Mutating a minibinder against a LysR substrate-binding domain

The starting design was a 70-residue minibinder set against a LysR substrate-binding domain-containing protein from Microbacteriaceae.

Target: MPEPRPEPLRVAFVPGVTPTKWERIWRERRPRGRIDLTPMTQADALTALRDGTAHMALLRDTSATDDWHAIPLYREAAVVVAPKDSPVADRAAPTLEDLADETVLPVDLLDGTGEDAVALVAANVGVAVMPQSVARAQSRKDVVARILAGGPDTGISLVWPIDDPHPLADEFIGIVRGRTANSSR

Starting binder: MEEKKYQLKGPDYDEEMNEEEYKEFLEDAKIFLKTGLSGQYLPDDKEELIEILKNAGIEDEFKEEIDKLK

Structure prediction before any mutation:
Amino acid sequence: MPEPRPEPLRVAFVPGVTPTKWERIWRERRPRGRIDLTPMTQADALTALRDGTAHMALLRDTSATDDWHAIPLYREAAVVVAPKDSPVADRAAPTLEDLADETVLPVDLLDGTGEDAVALVAANVGVAVMPQSVARAQSRKDVVARILAGGPDTGISLVWPIDDPHPLADEFIGIVRGRTANSSR
Amino acid sequence: MEEKKYQLKGPDYDEEMNEEEYKEFLEDAKIFLKTGLSGQYLPDDKEELIEILKNAGIEDEFKEEIDKLK
Repeated sequence: MPEPRPEPLRVAFVPGVTPTKWERIWRERRPRGRIDLTPMTQADALTALRDGTAHMALLRDTSATDDWHAIPLYREAAVVVAPKDSPVADRAAPTLEDLADETVLPVDLLDGTGEDAVALVAANVGVAVMPQSVARAQSRKDVVARILAGGPDTGISLVWPIDDPHPLADEFIGIVRGRTANSSR
Repeated sequence: MEEKKYQLKGPDYDEEMNEEEYKEFLEDAKIFLKTGLSGQYLPDDKEELIEILKNAGIEDEFKEEIDKLK
């Protein structure tokens, strides 16, 4: 008799997260269990957690609450994205002071991916400050990204509801933290 | 051709990476040693990273960054 299988673990992830390695490890360790990894904006991922269409989410700058667990995974540096022929692009390590004469465009990572800001940078409207991983995902040959000294860092956390966690949640937690199955009770 | 794999190990870290992931790890390792900020492939702290680099036999490639930590 085949064993009953749980429904797939549904995990949302926000712009800048690249879950490919974790998905590969999952398939190697659990060929009979499934994981569904879906890119979403931060706002959509939060909605998916609240309405149960996602069991877990990889979210930016999100802390635990009375309703949610949150495990911080890593923090990342900010970059400034600038036109490739601009004064900022000529600096290997620009500082906040180096941006004083620039138009600094807003970047919407709640409802967006950074693409709109990068398009405006490419059109020479200004520069944009965003997480390094977001800029990597939005790379184009007419802009450059430089680590911004003193820029605002952000963190990625794995977030899931305290009540009624998915049966496979602990396996994914172990994969993203690189721990063995015996490391925690 | 066959995809190259890189094994990276430390006390609380055991990862396998393809070539693209490894290149990002190396770039981000230098940033992390300088700033304490990293990408998704790096360990929790600089001491773990240094041990991973030592175990992989590439610590010398980061000598300048490590020496500044003293």

The binder's first helix formed salt bridges from E21 to target R24 and from E27 and D28 to target R136, while its E24 lay against R136 and its I31 against target I147. A binder loop carrying L37, S38, Q40 and Y41 met the target around T18, K21, W22 and Y74 to A77. From the binder's second strand, E15 paired with target K21.

All structures and outcomes here were computed by a structure prediction model, without any experimental check. Each candidate was built from the best design so far and compared with it, and every mutation was in the binder.

1. S38→A and Q40→P left predicted binding about the same, and neither was kept. The loop lost the backbone hydrogen bond from S38 to target R75 and the hydrogen bond from Q40 to the backbone of target T18. Proline still rested against target W22 and Y74, and the binder shifted, bringing its I31 onto target Q132, which may have compensated.

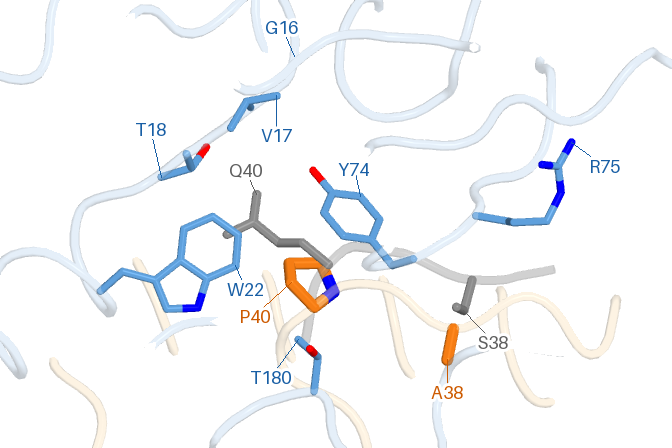
S38→A and Q40→P near target T18, W22, Y74 and R75, with old side chains gray, new ones orange and target residues blue. Only one of the repeated predictions is pictured each time, with dashes for its possible hydrogen bonds; some don't hold up in repeat predictions, and the text doesn't count them.

2. With I31→N and Q40→V, the binder was predicted to bind far worse and had no reliable placement. Asparagine put a polar group where isoleucine had covered target I147, and valine lacked the amide that had reached the backbone of target T18. Either could have been responsible.

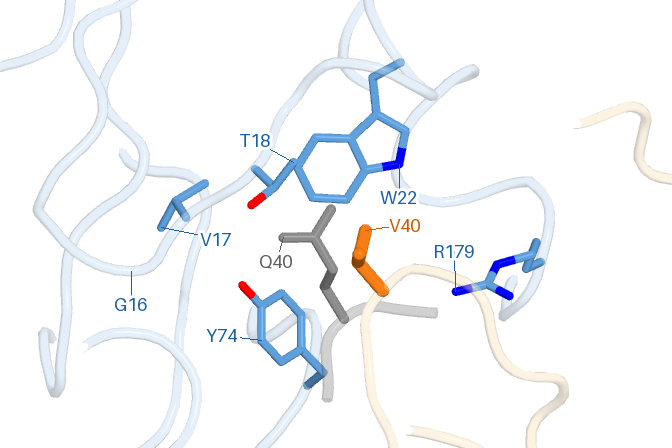
Q40→V with target T18, W22 and Y74.

3. Q40→H was predicted to bind far worse, with no dependable bound structure. Histidine can form hydrogen bonds, but its rigid ring probably fitted poorly where the flexible glutamine had lain among target T18, W22 and Y74.

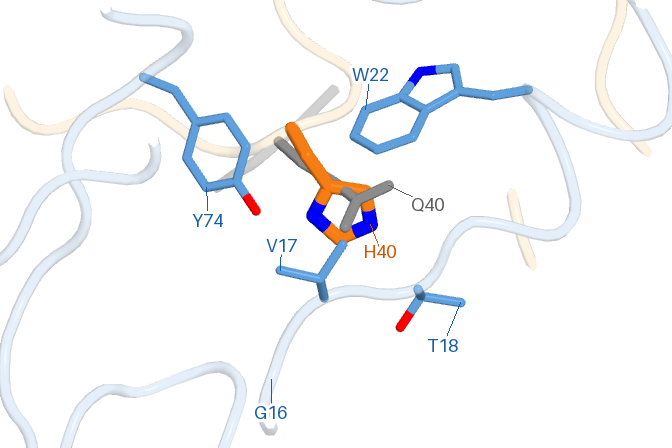
Q40→H beside target V17, T18, W22 and Y74.

4. E15→K and E16→P together gave much worse predicted binding, and the binder's position became uncertain. Lysine turned the salt bridge with target K21 into a likely repulsion. E16 had only grazed target K21 and R24, but proline could have disturbed the binder's strand. This candidate did not separate the two effects.

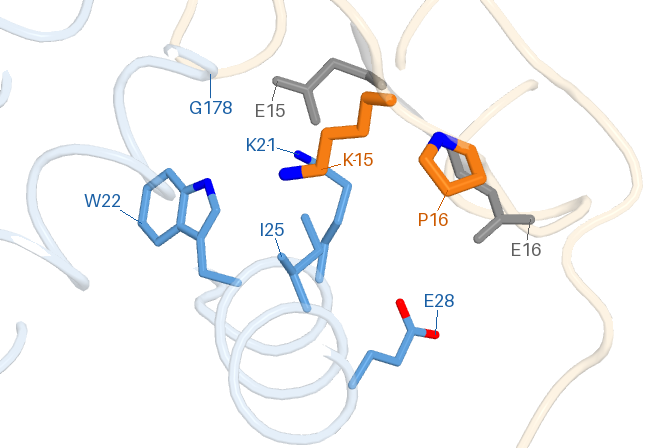
E15→K and E16→P overlaid on the earlier pose, near target K21, W22 and E28.

5. D44→N made no real difference to predicted binding and was not kept. The aspartate, in a binder loop, had no consistent target contact, and asparagine only brushed target R179, so this charge seemed to matter little.

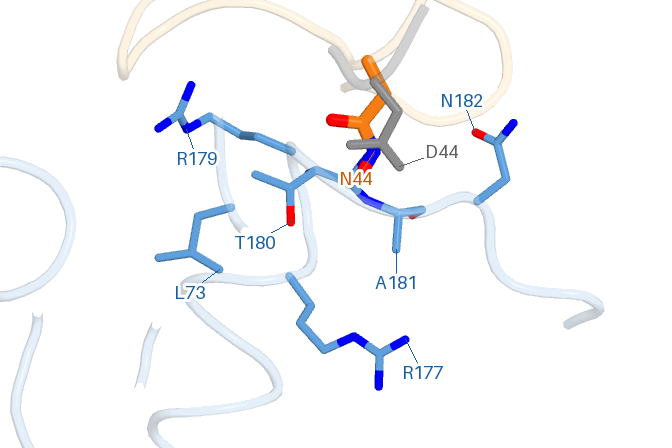
D44→N near target R177, R179 and T180.

6. For Q40→F, the prediction was far worse binding, with no convincing way to dock. Aromatic neighbors such as target W22 and Y74 can suit phenylalanine, but here the ring was probably too bulky, and it could not hydrogen bond to target T18.

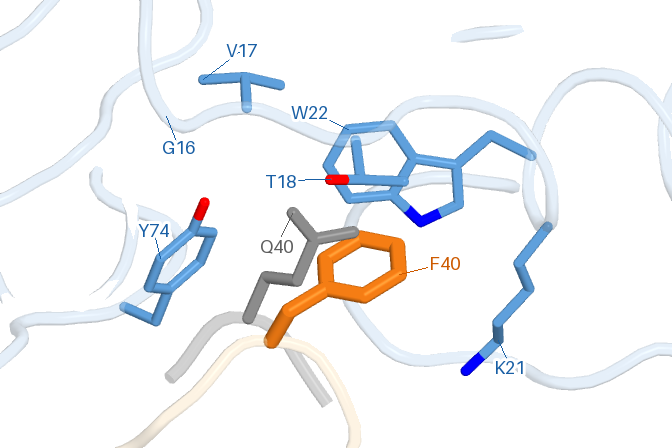
Q40→F among target T18, K21, W22 and Y74.

7. The candidate with D28→R and S38→L was predicted to bind far worse and found no settled position. Arginine replaced the salt bridge to target R136 with a like charge, a plausible cause. Leucine also added bulk to the loop beside target R75, so the loss could not be assigned to either alone.

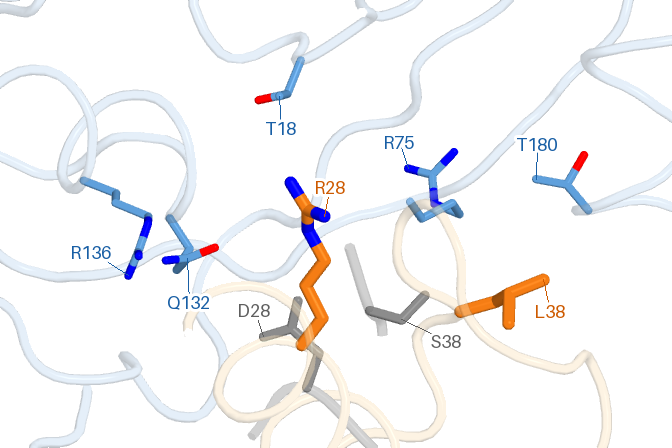
D28→R and S38→L with target R75, Q132 and R136.

8. E16→K and E21→P were predicted to make the binder bind worse, and its placement was unreliable. Proline removed the salt bridge to target R24 and may have distorted the binder's first helix. Lysine, meanwhile, added positive charge near target K21 and R24.

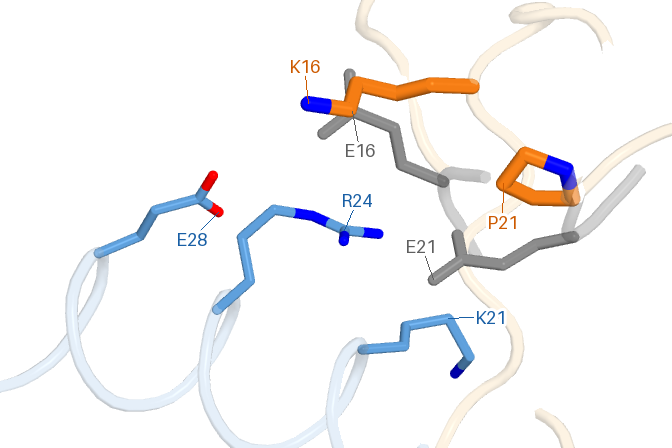
E16→K and E21→P laid onto the earlier pose, beside target K21, R24 and E28.

9. Q40→E led to worse predicted binding, without a trustworthy bound structure. Glutamate has nearly the shape of glutamine, but it is charged and cannot donate a hydrogen bond. The site by the target's T18 backbone, W22 and Y74 may have been unable to accommodate that charge.

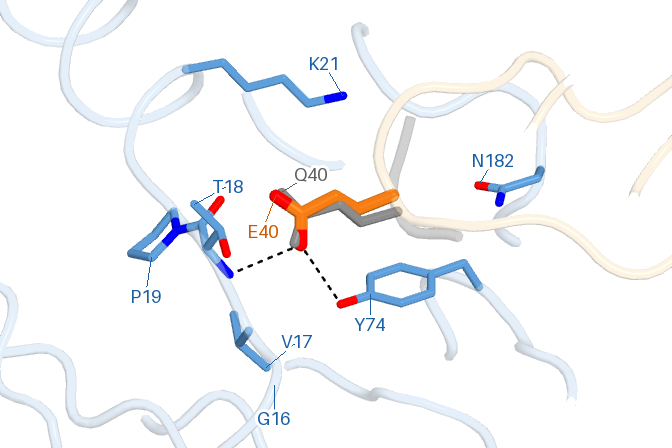
Q40→E near target T18, P19, K21 and Y74.

10. With S38→E, predicted binding was essentially unchanged, so serine stayed. The backbone hydrogen bond to target R75 gave way to packing against target Y74. Binder D28 and I31 also reached target Q132, and binder L37 reached R75, perhaps balancing the loss.

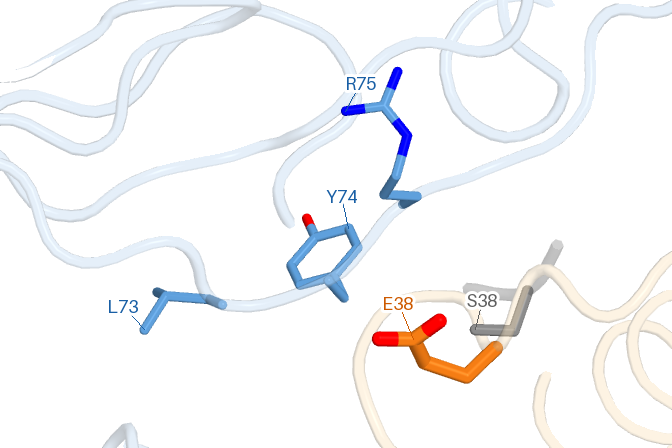
S38→E alongside target L73, Y74 and R75.

11. Q40→D was predicted to bind far worse, leaving the binding mode undefined. Aspartate carried the same charge as glutamate on a shorter side chain, so it probably also filled less of the space against target W22 and Y74.

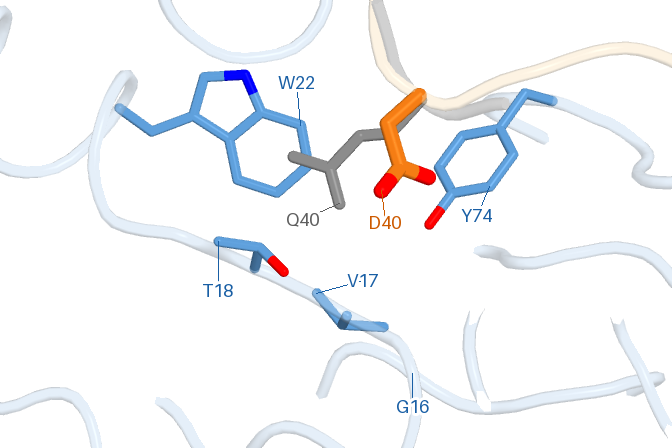
Q40→D superimposed on the earlier pose, with target T18, W22 and Y74.

12. E15→K alone produced far worse predicted binding and no credible placement. The charge reversal was therefore damaging even without the proline of candidate 4, most likely because target K21 faced another lysine in place of its salt-bridge partner.

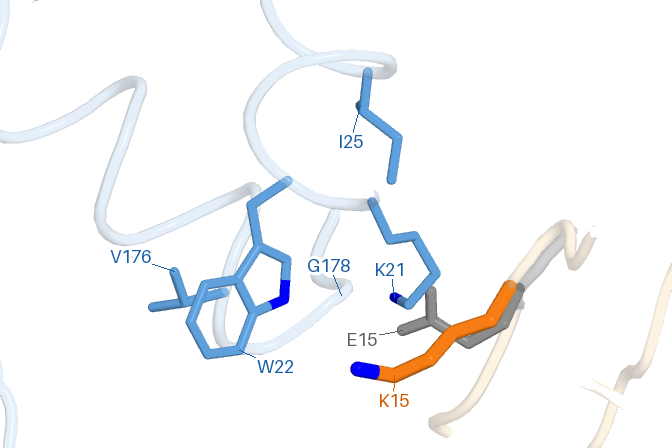
E15→K overlaid on the earlier pose, near target K21, W22 and I25.

13. K5→R was predicted to bind better and became the best design so far. The lysine, in a binder loop, had made no lasting target contact. Arginine sat close to target R24, a like charge, and binder Q40 stopped packing against target T18. Arginines can stack on each other, but these contacts did not clearly explain the gain.

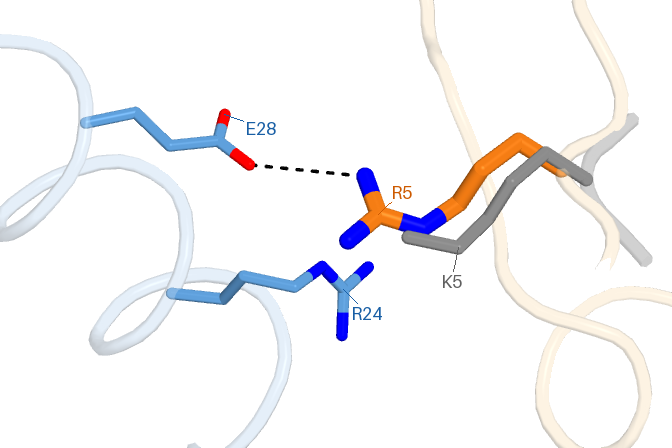
K5→R with target R24 and E28.

14. Adding E16→D and L37→F gave a binder predicted to bind far worse, and both were dropped. Aspartate gained a backbone hydrogen bond to target R24 but sat near the negative target E28. Phenylalanine touched target E76, A77 and D153, as leucine had, and binder Q40 packed on target T18 again. Repulsion or an oversized ring might have been the cause, but the contacts did not settle it.

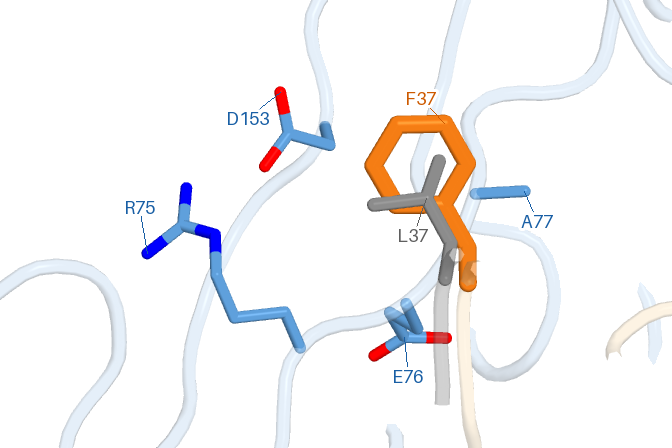
L37→F against target R75, E76, A77 and D153.

15. With L37→I, the design was predicted to bind better, and the mutation was carried forward alongside K5→R. Isoleucine kept leucine's contacts with target E76, A77 and D153 and added R75, suggesting that its branching suited this surface. Binder S38 lost its backbone hydrogen bond to R75, while target R179 gained packing from binder Y13 and a salt bridge from binder E15.

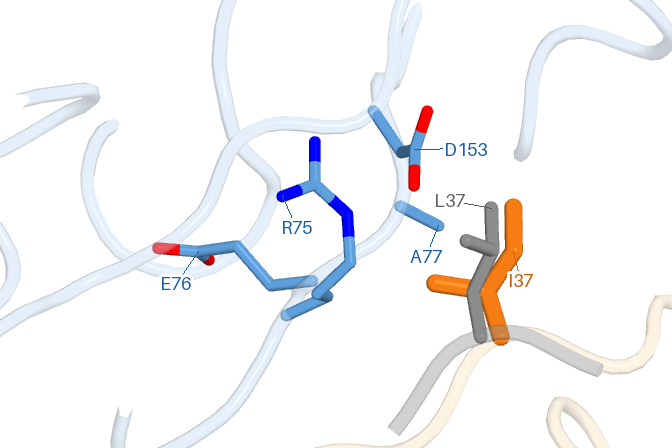
L37→I beside target R75, E76, A77 and D153.

16. E24→I and I31→T, both in the first helix, were predicted to improve binding and joined the best design so far. By then E24 had a salt bridge with target R136, which isoleucine gave up while packing against both R136 and target T18. Threonine kept the contact with target I147 and hydrogen bonded to target Q132. Binder E21 gained hydrogen bonds to target T20 and the K21 backbone, and binder E16 a backbone hydrogen bond to target R24, while the new R179 contacts disappeared. Neither mutation could be credited alone.

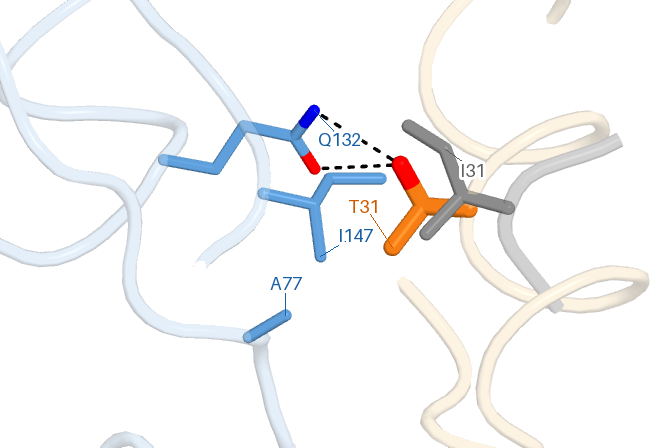
I31→T with target A77, Q132 and I147.

17. I24→L was predicted to bind worse, so isoleucine stayed. Leucine touched the same target residues, T18 and R136, and binder E15, E27 and Q40 even gained packing. The contacts did not account for the loss, though isoleucine's shape may have fitted more closely.

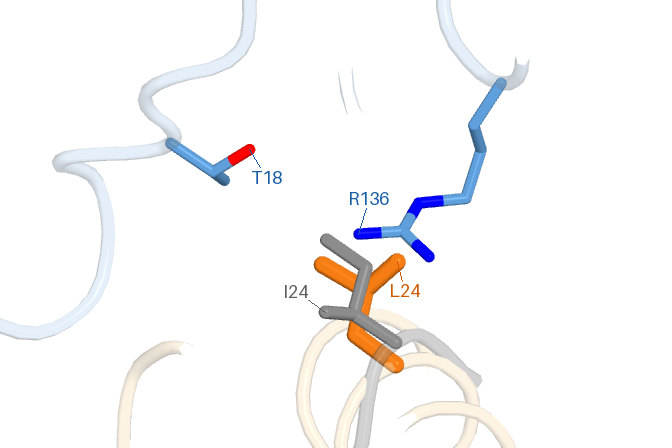
I24→L next to target T18 and R136.

The best design overall was candidate 16, carrying K5→R, E24→I, I31→T and L37→I. It was predicted to bind far better than the starting design, with a confidently modelled interface.

Final binder: MEEKRYQLKGPDYDEEMNEEEYKIFLEDAKTFLKTGISGQYLPDDKEELIEILKNAGIEDEFKEEIDKLK

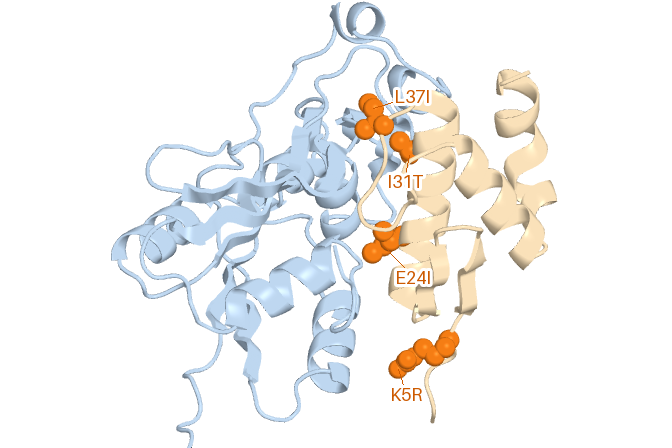
The final complex, with the target pale blue, the binder pale orange and side chains that differ from the start as orange spheres.

The predictions favored acidic binder residues facing the target's positive charges: E15 at K21, E21 at R24, and E27 and D28 at R136. The evidence was clearest for E15, since E21 and D28 were changed only alongside other mutations and E27 was never changed. Arginine was preferred to lysine at binder position 5, for unclear reasons.

They also favored side chains branched close to the backbone. Isoleucine beat leucine both at binder position 37, against target R75 to A77, and at 24, against target T18 and R136. Threonine at 31, introduced together with I24, offered a hydroxyl to target Q132 while still covering I147.

At binder position 40, the predictions favored keeping glutamine, which packed against target W22 and Y74 and, like binder Y41, hydrogen bonded to the target's T18 backbone in the final design. Only proline, paired with S38→A in a shifted pose, matched it. Binder positions 38 and 44 were more forgiving. The changes to avoid, by these predictions, were aromatic or acidic side chains at 40 and a positive charge at 15, with caution also warranted for charge reversal at 28 and for proline at 16 or 21.